Scientist: The target is the DUF2267 domain-containing protein from Ralstonia pickettii: MPVPFEYQNPTLQFERFLVAARDYSGLATTNMAWNMVVGVLHAFRARLSVADGIRFAQALPPMVRALFVEDWDPALPQREFGDAQGWLADVRSVRHQHNFSPDNAVAAVAHALRDQVPPGTWDRAMQMLPEAARHYWALD

The starting minibinder is: RRRRREEEEDEEDDFDDDEFNERQFERFIKLVLKVNEAIFKLAKQLDPEEREEFLKSYVERFRERFGNSGDFPNNDIRSDVLNSMDEYLREI

Predicted complex (target, then binder):
Amino acid sequence: MPVPFEYQNPTLQFERFLVAARDYSGLATTNMAWNMVVGVLHAFRARLSVADGIRFAQALPPMVRALFVEDWDPALPQREFGDAQGWLADVRSVRHQHNFSPDNAVAAVAHALRDQVPPGTWDRAMQMLPEAARHYWALD
Amino acid sequence: RRRRREEEEDEEDDFDDDEFNERQFERFIKLVLKVNEAIFKLAKQLDPEEREEFLKSYVERFRERFGNSGDFPNNDIRSDVLNSMDEYLREI
Repeated sequence: MPVPFEYQNPTLQFERFLVAARDYSGLATTNMAWNMVVGVLHAFRARLSVADGIRFAQALPPMVRALFVEDWDPALPQREFGDAQGWLADVRSVRHQHNFSPDNAVAAVAHALRDQVPPGTWDRAMQMLPEAARHYWALD
Repeated sequence: RRRRREEEEDEEDDFDDDEFNERQFERFIKLVLKVNEAIFKLAKQLDPEEREEFLKSYVERFRERFGNSGDFPNNDIRSDVLNSMDEYLREI
């Protein structure tokens, strides 16, 4: 049977995403998960060309896509991917005084995204990106 | 953080209320239009050939995801959003 035609509320879809990110990370609240999600998305965005970033944005749910593109300054130089410690430092820099992202922040958001993004859509988005970008979202 | 506009009623946190759904849908449409504007501005930084390829793919995928999968519950709203995207394509 196809997916029901009736559209679910996009706010509810996004709240479920935040709850999943909270639960995967072990954070106490969805407000904390919000800051973690922004940090993880923007740390990734900073390491992509504009072209790769907007291609990746196509795969995101609408409200997550909004967070991904918000406050994007394309004149900033693209950063190298580096390692997970560098990613996490950038994640935690977002709203620093209100960011309590745990060590597993990137993985938690990756799980929450995979819960919502159809597997075929996710795989196509990853195939269009450099290997380092795929490694950022890799689980295990 | 809470930003609900509930005049005198704060009955529950489920989303089955038709008036609540209409207000949330209007906010969603505004968000979609703002995101599309941001994406099209960013796409202007691509060279012309890559920009055209990207934008055609973006519009096609947007229609597939939002017109058929339930992000757009009716065709009139879908058509309005897609028409705004066609206007952006002409500006390029």

Colleague: Every structure and outcome here is a computed prediction, unconfirmed by experiment.

Scientist: The first trial is A38I/R61T. Binder Ala38, in helix 1, grazes target Val69, while Arg61, in helix 2, lies against target Gln58, near target Arg124. Where does this variant stand relative to the start?

Colleague: Far ahead in predicted binding, so both substitutions carry forward. Ile38 rests on Val69, Thr61 hydrogen-bonds to Gln58, and binder Tyr58 gains a hydrogen bond to target Arg65. Fuller hydrophobic packing and less repulsion between arginines may both contribute.

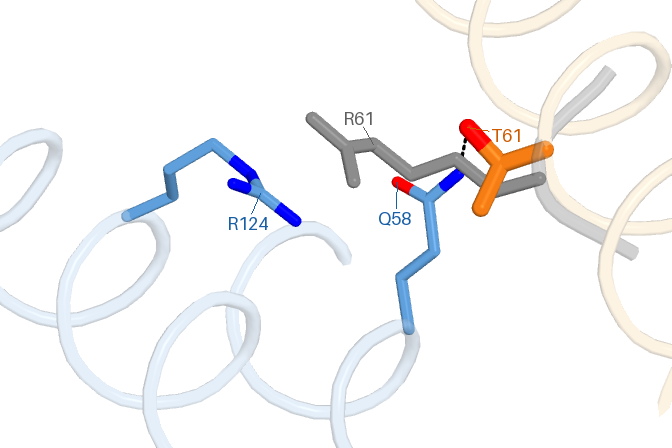
R61T beside target Gln58 and Arg124, with the old side chain gray, the new one orange and target residues blue. In every panel, a dashed line is a polar contact in that particular model; a bond that most other predictions lack is treated as absent in the text.

Scientist: In helix 1, Asn21 has no steady partner and Phe28 covers target Pro10 and Pro62. Is binding lost with N21L/F28M?

Colleague: Yes, predicted binding declines. Met28 keeps only Pro10, and hydrogen bonds from binder Ser57 and Tyr58 disappear. An aromatic ring probably bridges the prolines better than a flexible chain.

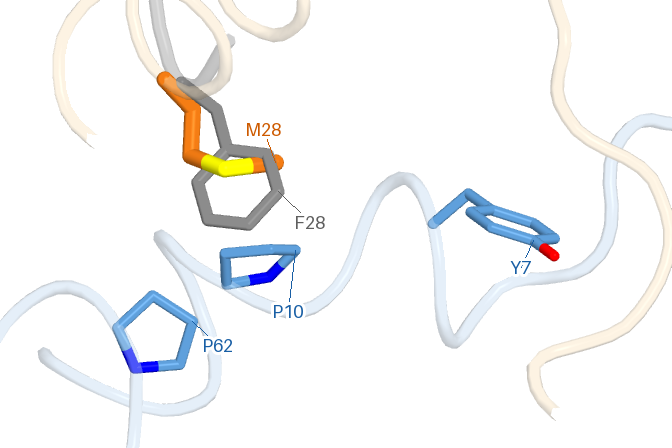
F28M with target Tyr7, Pro10 and Pro62.

Scientist: Leu31, in helix 1, touches target Met63 and Ala66, while binder Asn68 has no lasting contact. Briefly, how does L31F/N68K change binding?

Colleague: It sharply erodes predicted binding. Phe31 keeps both partners and Lys68 finds none, but the same two hydrogen bonds vanish. The ring may be too bulky, though its contacts don't explain the drop.

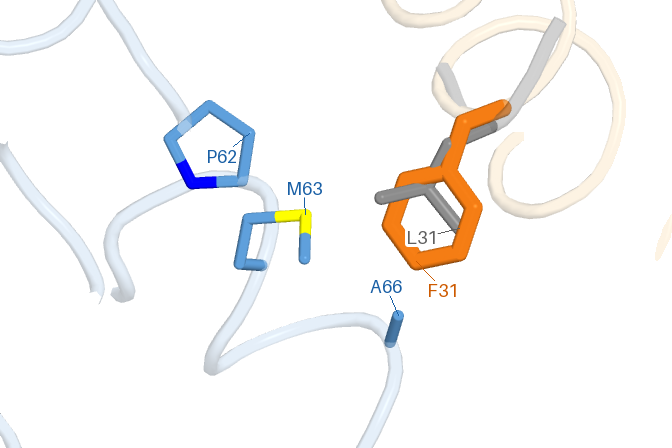
L31F with target Pro62, Met63 and Ala66.

Scientist: Can I order E11A/Q24R/L31Q without risking binding? Binder Glu11 lacks a partner, Gln24 brushes target Thr11, and Leu31 meets target Met63 and Ala66.

Colleague: No, binding is expected to drop. Ala11 and Arg24 make no stable contact, and Gln31 loses Met63. A polar amide probably suits this hydrophobic patch poorly.

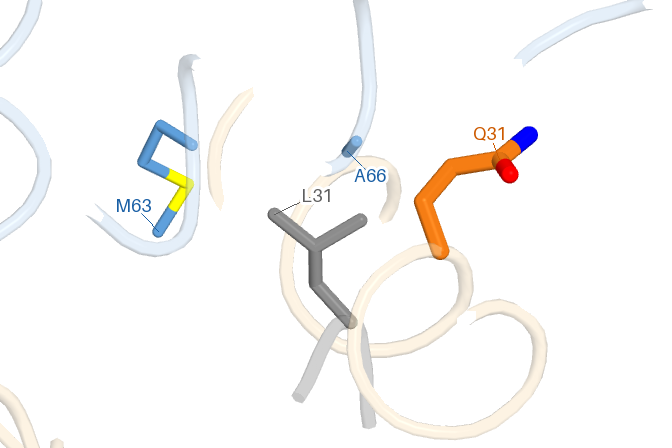
L31Q with target Met63 and Ala66.

Scientist: Binder Arg2 is an unengaged loop residue, and Phe28 spans the two target prolines. Does R2K/F28L tighten or loosen the modelled complex?

Colleague: It loosens it. Leu28 trades target Pro62 for Tyr7, and the shifted binder gains contacts near the target's N-terminus but loses others, including Leu31 against target Ala66. Again, reaching both prolines seems to matter.

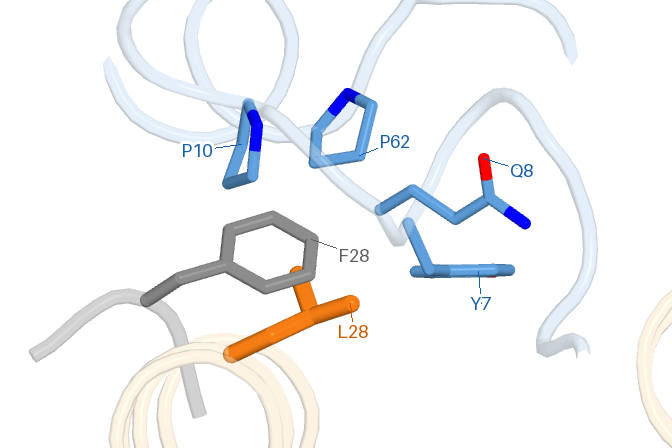
F28L with target Tyr7, Gln8, Pro10 and Pro62.

Scientist: I'm considering L31I/L42I/E50Q. Binder Leu31 touches target Met63 and Ala66, Leu42 nestles among target Val50, Ile54, Trp72 and Pro74, and Glu50 forms a salt bridge with target Arg55. Worth it?

Colleague: Probably not; binding is predicted to fall steeply. No reliable binding arrangement emerges, so new contacts are unknown. Beta-branched isoleucines may fit poorly, and neutral glutamine cannot form a salt bridge.

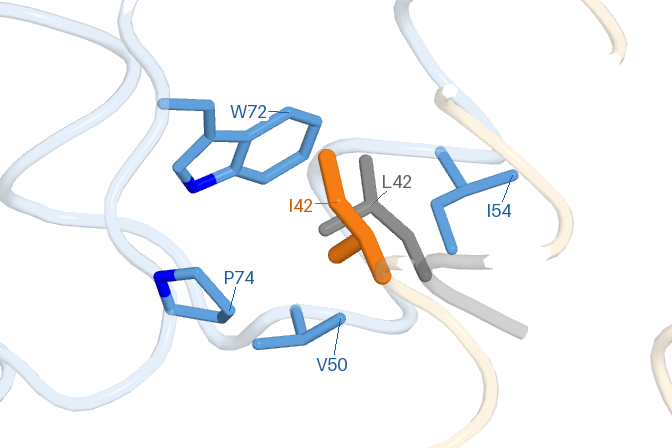
L42I with target Val50, Ile54, Trp72 and Pro74.

Scientist: In helix 1, Gln24 grazes target Thr11, Phe28 covers the target prolines, and Ala43 skims target Ile54. Where does Q24T/F28I/A43G stand against the best design so far?

Colleague: Far behind in predicted binding. Thr24 loses touch, Ile28 holds only target Pro10, and Gly43 still skims Ile54. Losing the ring and adding a helix-destabilizing glycine could both hurt.

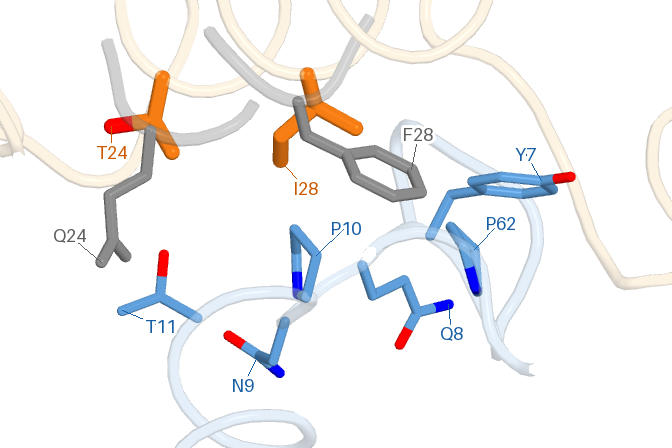
F28I and Q24T with target residues including Pro10, Thr11 and Pro62.

Scientist: Binder Ile38 sits on target Val69, Ser69 touches target Tyr7, and Pro73 now has no steady partner. Is binding lost with I38Q/S69F/P73E?

Colleague: Yes, predicted binding declines heavily. Gln38 adds a hydrogen bond to Val69's backbone, Phe69 adds target Pro4, and Glu73 reaches target Met1. However, binder Ser57 and Tyr58 lose their hydrogen bonds, which may outweigh those additions.

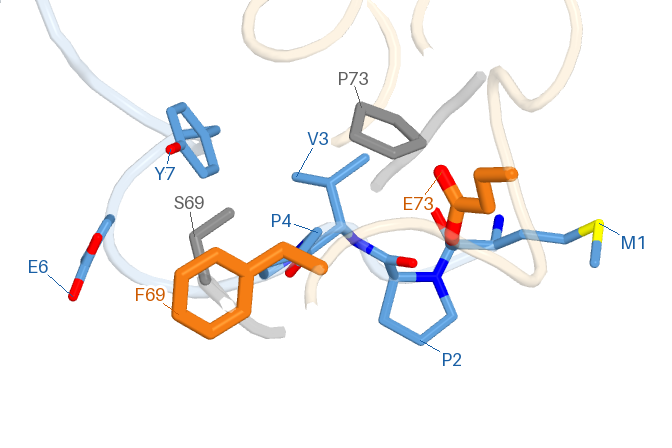
S69F and P73E near target Met1, Pro4 and Tyr7, with the old binder overlaid on the new pose.

Scientist: What does I38R/E50D do to binding? It replaces the isoleucine on target Val69 and the helix 2 glutamate paired with target Arg55.

Colleague: It weakens predicted binding. Arg38 still lies against Val69, but Asp50 loses the salt bridge. Aspartate is probably too short, and a charge beside valine may also be costly.

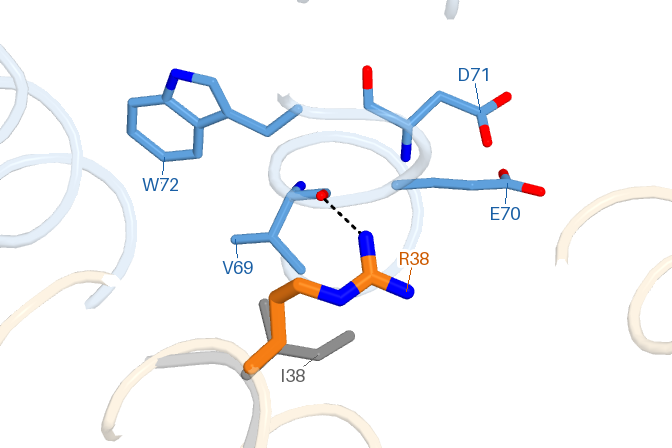
I38R with target Val69, Glu70, Asp71 and Trp72.

Scientist: Is R2I/Y58H safe to order? Binder Arg2 is unengaged, while Tyr58, in helix 2, leans on target Gln58 and hydrogen-bonds to target Arg65.

Colleague: No, expect weaker binding. Ile2 stays unengaged. His58 hydrogen-bonds to Gln58 instead of Arg65, and binder Ser57 and Thr61 lose their bonds to Gln58. The smaller ring seems to disturb this polar network.

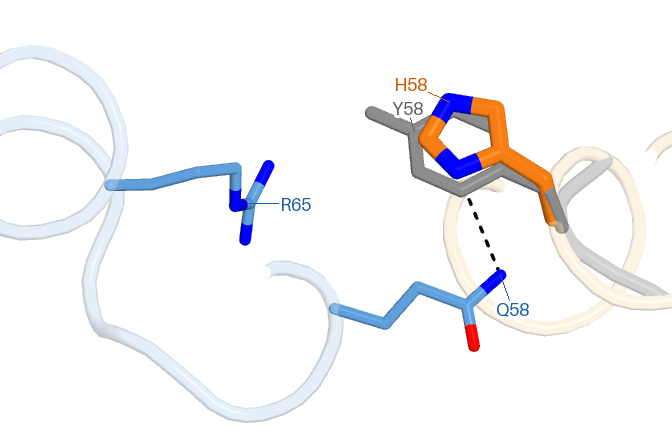
Y58H with target Gln58 and Arg65.

Scientist: Binder Gln24 brushes target Thr11, Leu46 touches target Ala51 from the loop between the helices, and Asp71 has no partner. Does Q24T/L46Y/D71M make the modelled complex tighter or looser?

Colleague: Much looser, and the binder can't be placed with confidence. Tyrosine might crowd Ala51, but there are no contacts to check that against.

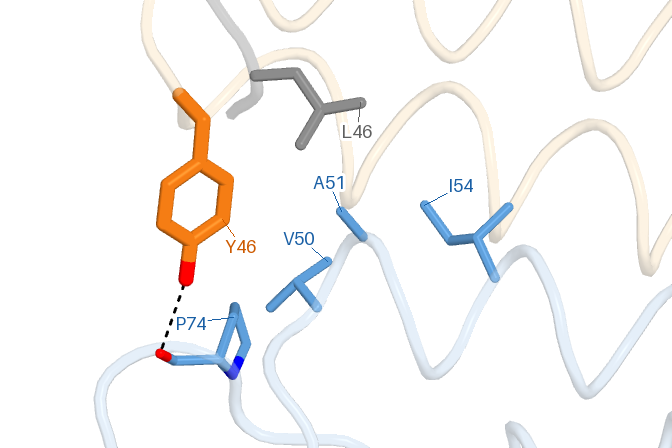
L46Y with target Val50, Ala51, Ile54 and Pro74.

Scientist: Is Q24W/V35Y/Y58R worthwhile? Binder Gln24 skims target Thr11, Val35 sits in helix 1 against target Arg65, Ala66 and Val69, and Tyr58 engages target Gln58 and Arg65.

Colleague: Probably not; a large loss is predicted, with no dependable structure to explain it. Tyr35 could overfill a snug site, and Arg58 could repel target Arg65.

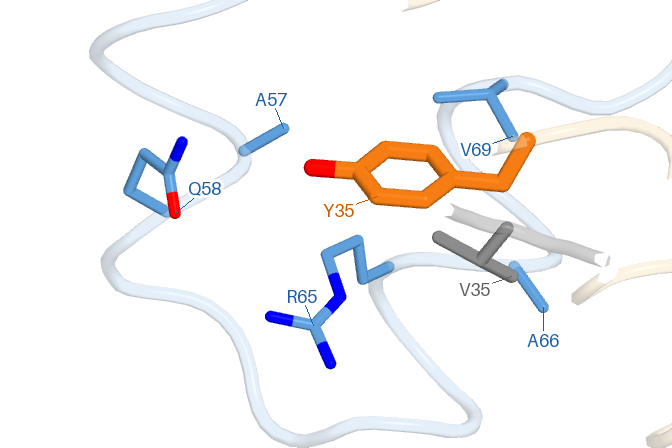
V35Y with target residues including Arg65, Ala66 and Val69.

Scientist: Binder loop residues Arg5 and Asp71 lack steady contacts, and Phe54, in helix 2, rests on target Ile54 and Arg55. Where does R5Y/F54V/D71P stand against the best design so far, still A38I/R61T?

Colleague: Ahead in predicted binding, so all three substitutions carry forward. Val54 fits against target Ala51 and Ile54, Pro71 grazes target Glu6, and Tyr5 stays free. Binder Glu53 gains a salt bridge to target Arg55 and Leu46 reaches target Val50, though some contacts go, including Tyr58's hydrogen bond to target Arg65. The smaller valine may let helix 2 settle better, but its effect isn't isolated.

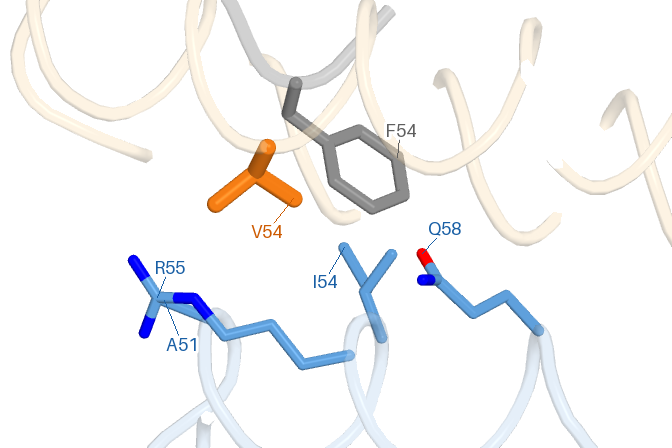
F54V with target Ala51, Ile54, Arg55 and Gln58.

Scientist: In this design's helix 1, Phe25 just reaches target Tyr7 and Ile39 presses on target Ile54. Does F25Y/I39Y cost binding?

Colleague: Yes, predicted binding falls sharply, leaving no trustworthy placement to inspect. One possibility is that Tyr39 is too large to sit beside Ile54.

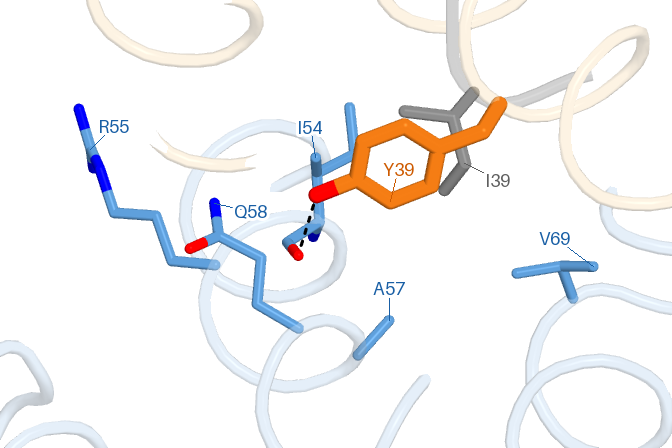
I39Y with target Ile54, Arg55, Ala57, Gln58 and Val69.

Scientist: Binder Tyr58 now contacts target Ile54, Gln58 and Arg65. The binder's own Arg65, though near target Arg65, hydrogen-bonds to the backbone of target Gln58, Ala59 and Leu60. Binder Pro73 is unengaged. In short, how does Y58L/R65M/P73L affect binding?

Colleague: It greatly erodes predicted binding. Neither new leucine holds a contact, Met65 moves to target Tyr7, and binder Glu53 loses its salt bridge. Giving up the tyrosine's packing and those backbone bonds probably outweighs any relief from repulsion.

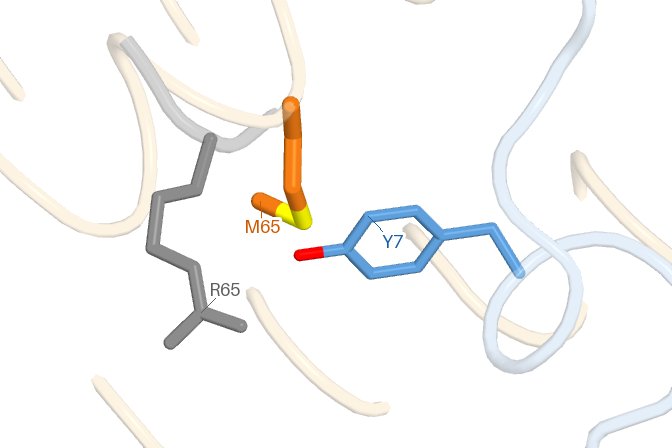
R65M near target Tyr7, with the old binder overlaid on the new pose.

Scientist: Binder Asn21 now touches target Val3, and Ser57, in helix 2, hydrogen-bonds to target Gln58. Can I order N21Y/S57Q without worry?

Colleague: Yes, predicted binding holds about steady, though the pair isn't carried forward. Tyr21 leaves Val3, Gln57 lies against target Gln58 and Met128, and binder Thr61 loses its hydrogen bond. Gains and losses plausibly cancel.

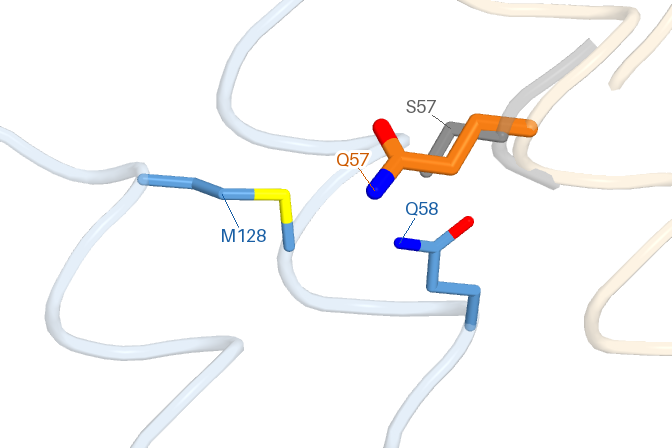
S57Q with target Gln58 and Met128.

Scientist: Which design is best overall?

Colleague: The one carrying R5Y/A38I/F54V/R61T/D71P, predicted to bind far better than the start: RRRRYEEEEDEEDDFDDDEFNERQFERFIKLVLKVNEIIFKLAKQLDPEEREEVLKSYVETFRERFGNSGPFPNNDIRSDVLNSMDEYLREI

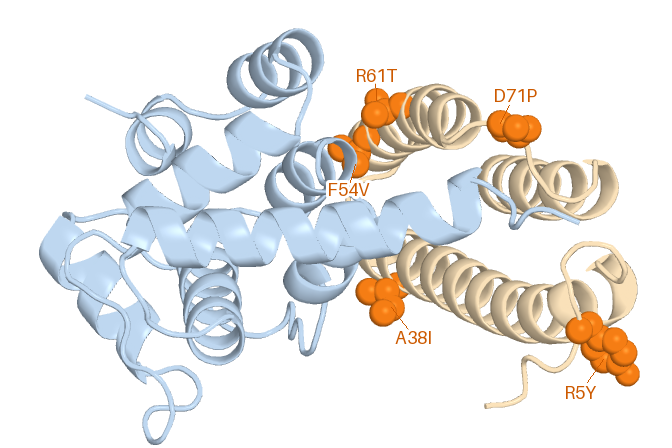
The final complex, with the target pale blue, the binder pale orange and side chains that differ from the start as orange spheres.

Scientist: So what does this target want from a binder?

Colleague: Substitutions always come in groups here, so individual preferences are inferred. Along binder helix 1 and the following loop, the predictions favor a hydrophobic stripe: aromatic Phe28 across target Pro10 and Pro62, then aliphatic Leu31, Val35, Ile38, Ile39, Leu42 and Leu46 over target Ala66, Val69, Ile54, Trp72 and Val50.

On helix 2, they favor Glu50 and Glu53 pairing with target Arg55, and a compact Val54. Around target Gln58, they favor small polar Ser57 and Thr61, aromatic Tyr58, and binder Arg65 donating hydrogen bonds to the target backbone.

They argue against removing the rings at binder positions 28 and 58, putting aromatics at 31, 35, 39 or 46, or placing polar groups at 31 or 38. They also disfavor shortening or neutralizing Glu50, and keeping a positive charge at 61, beside target Arg124.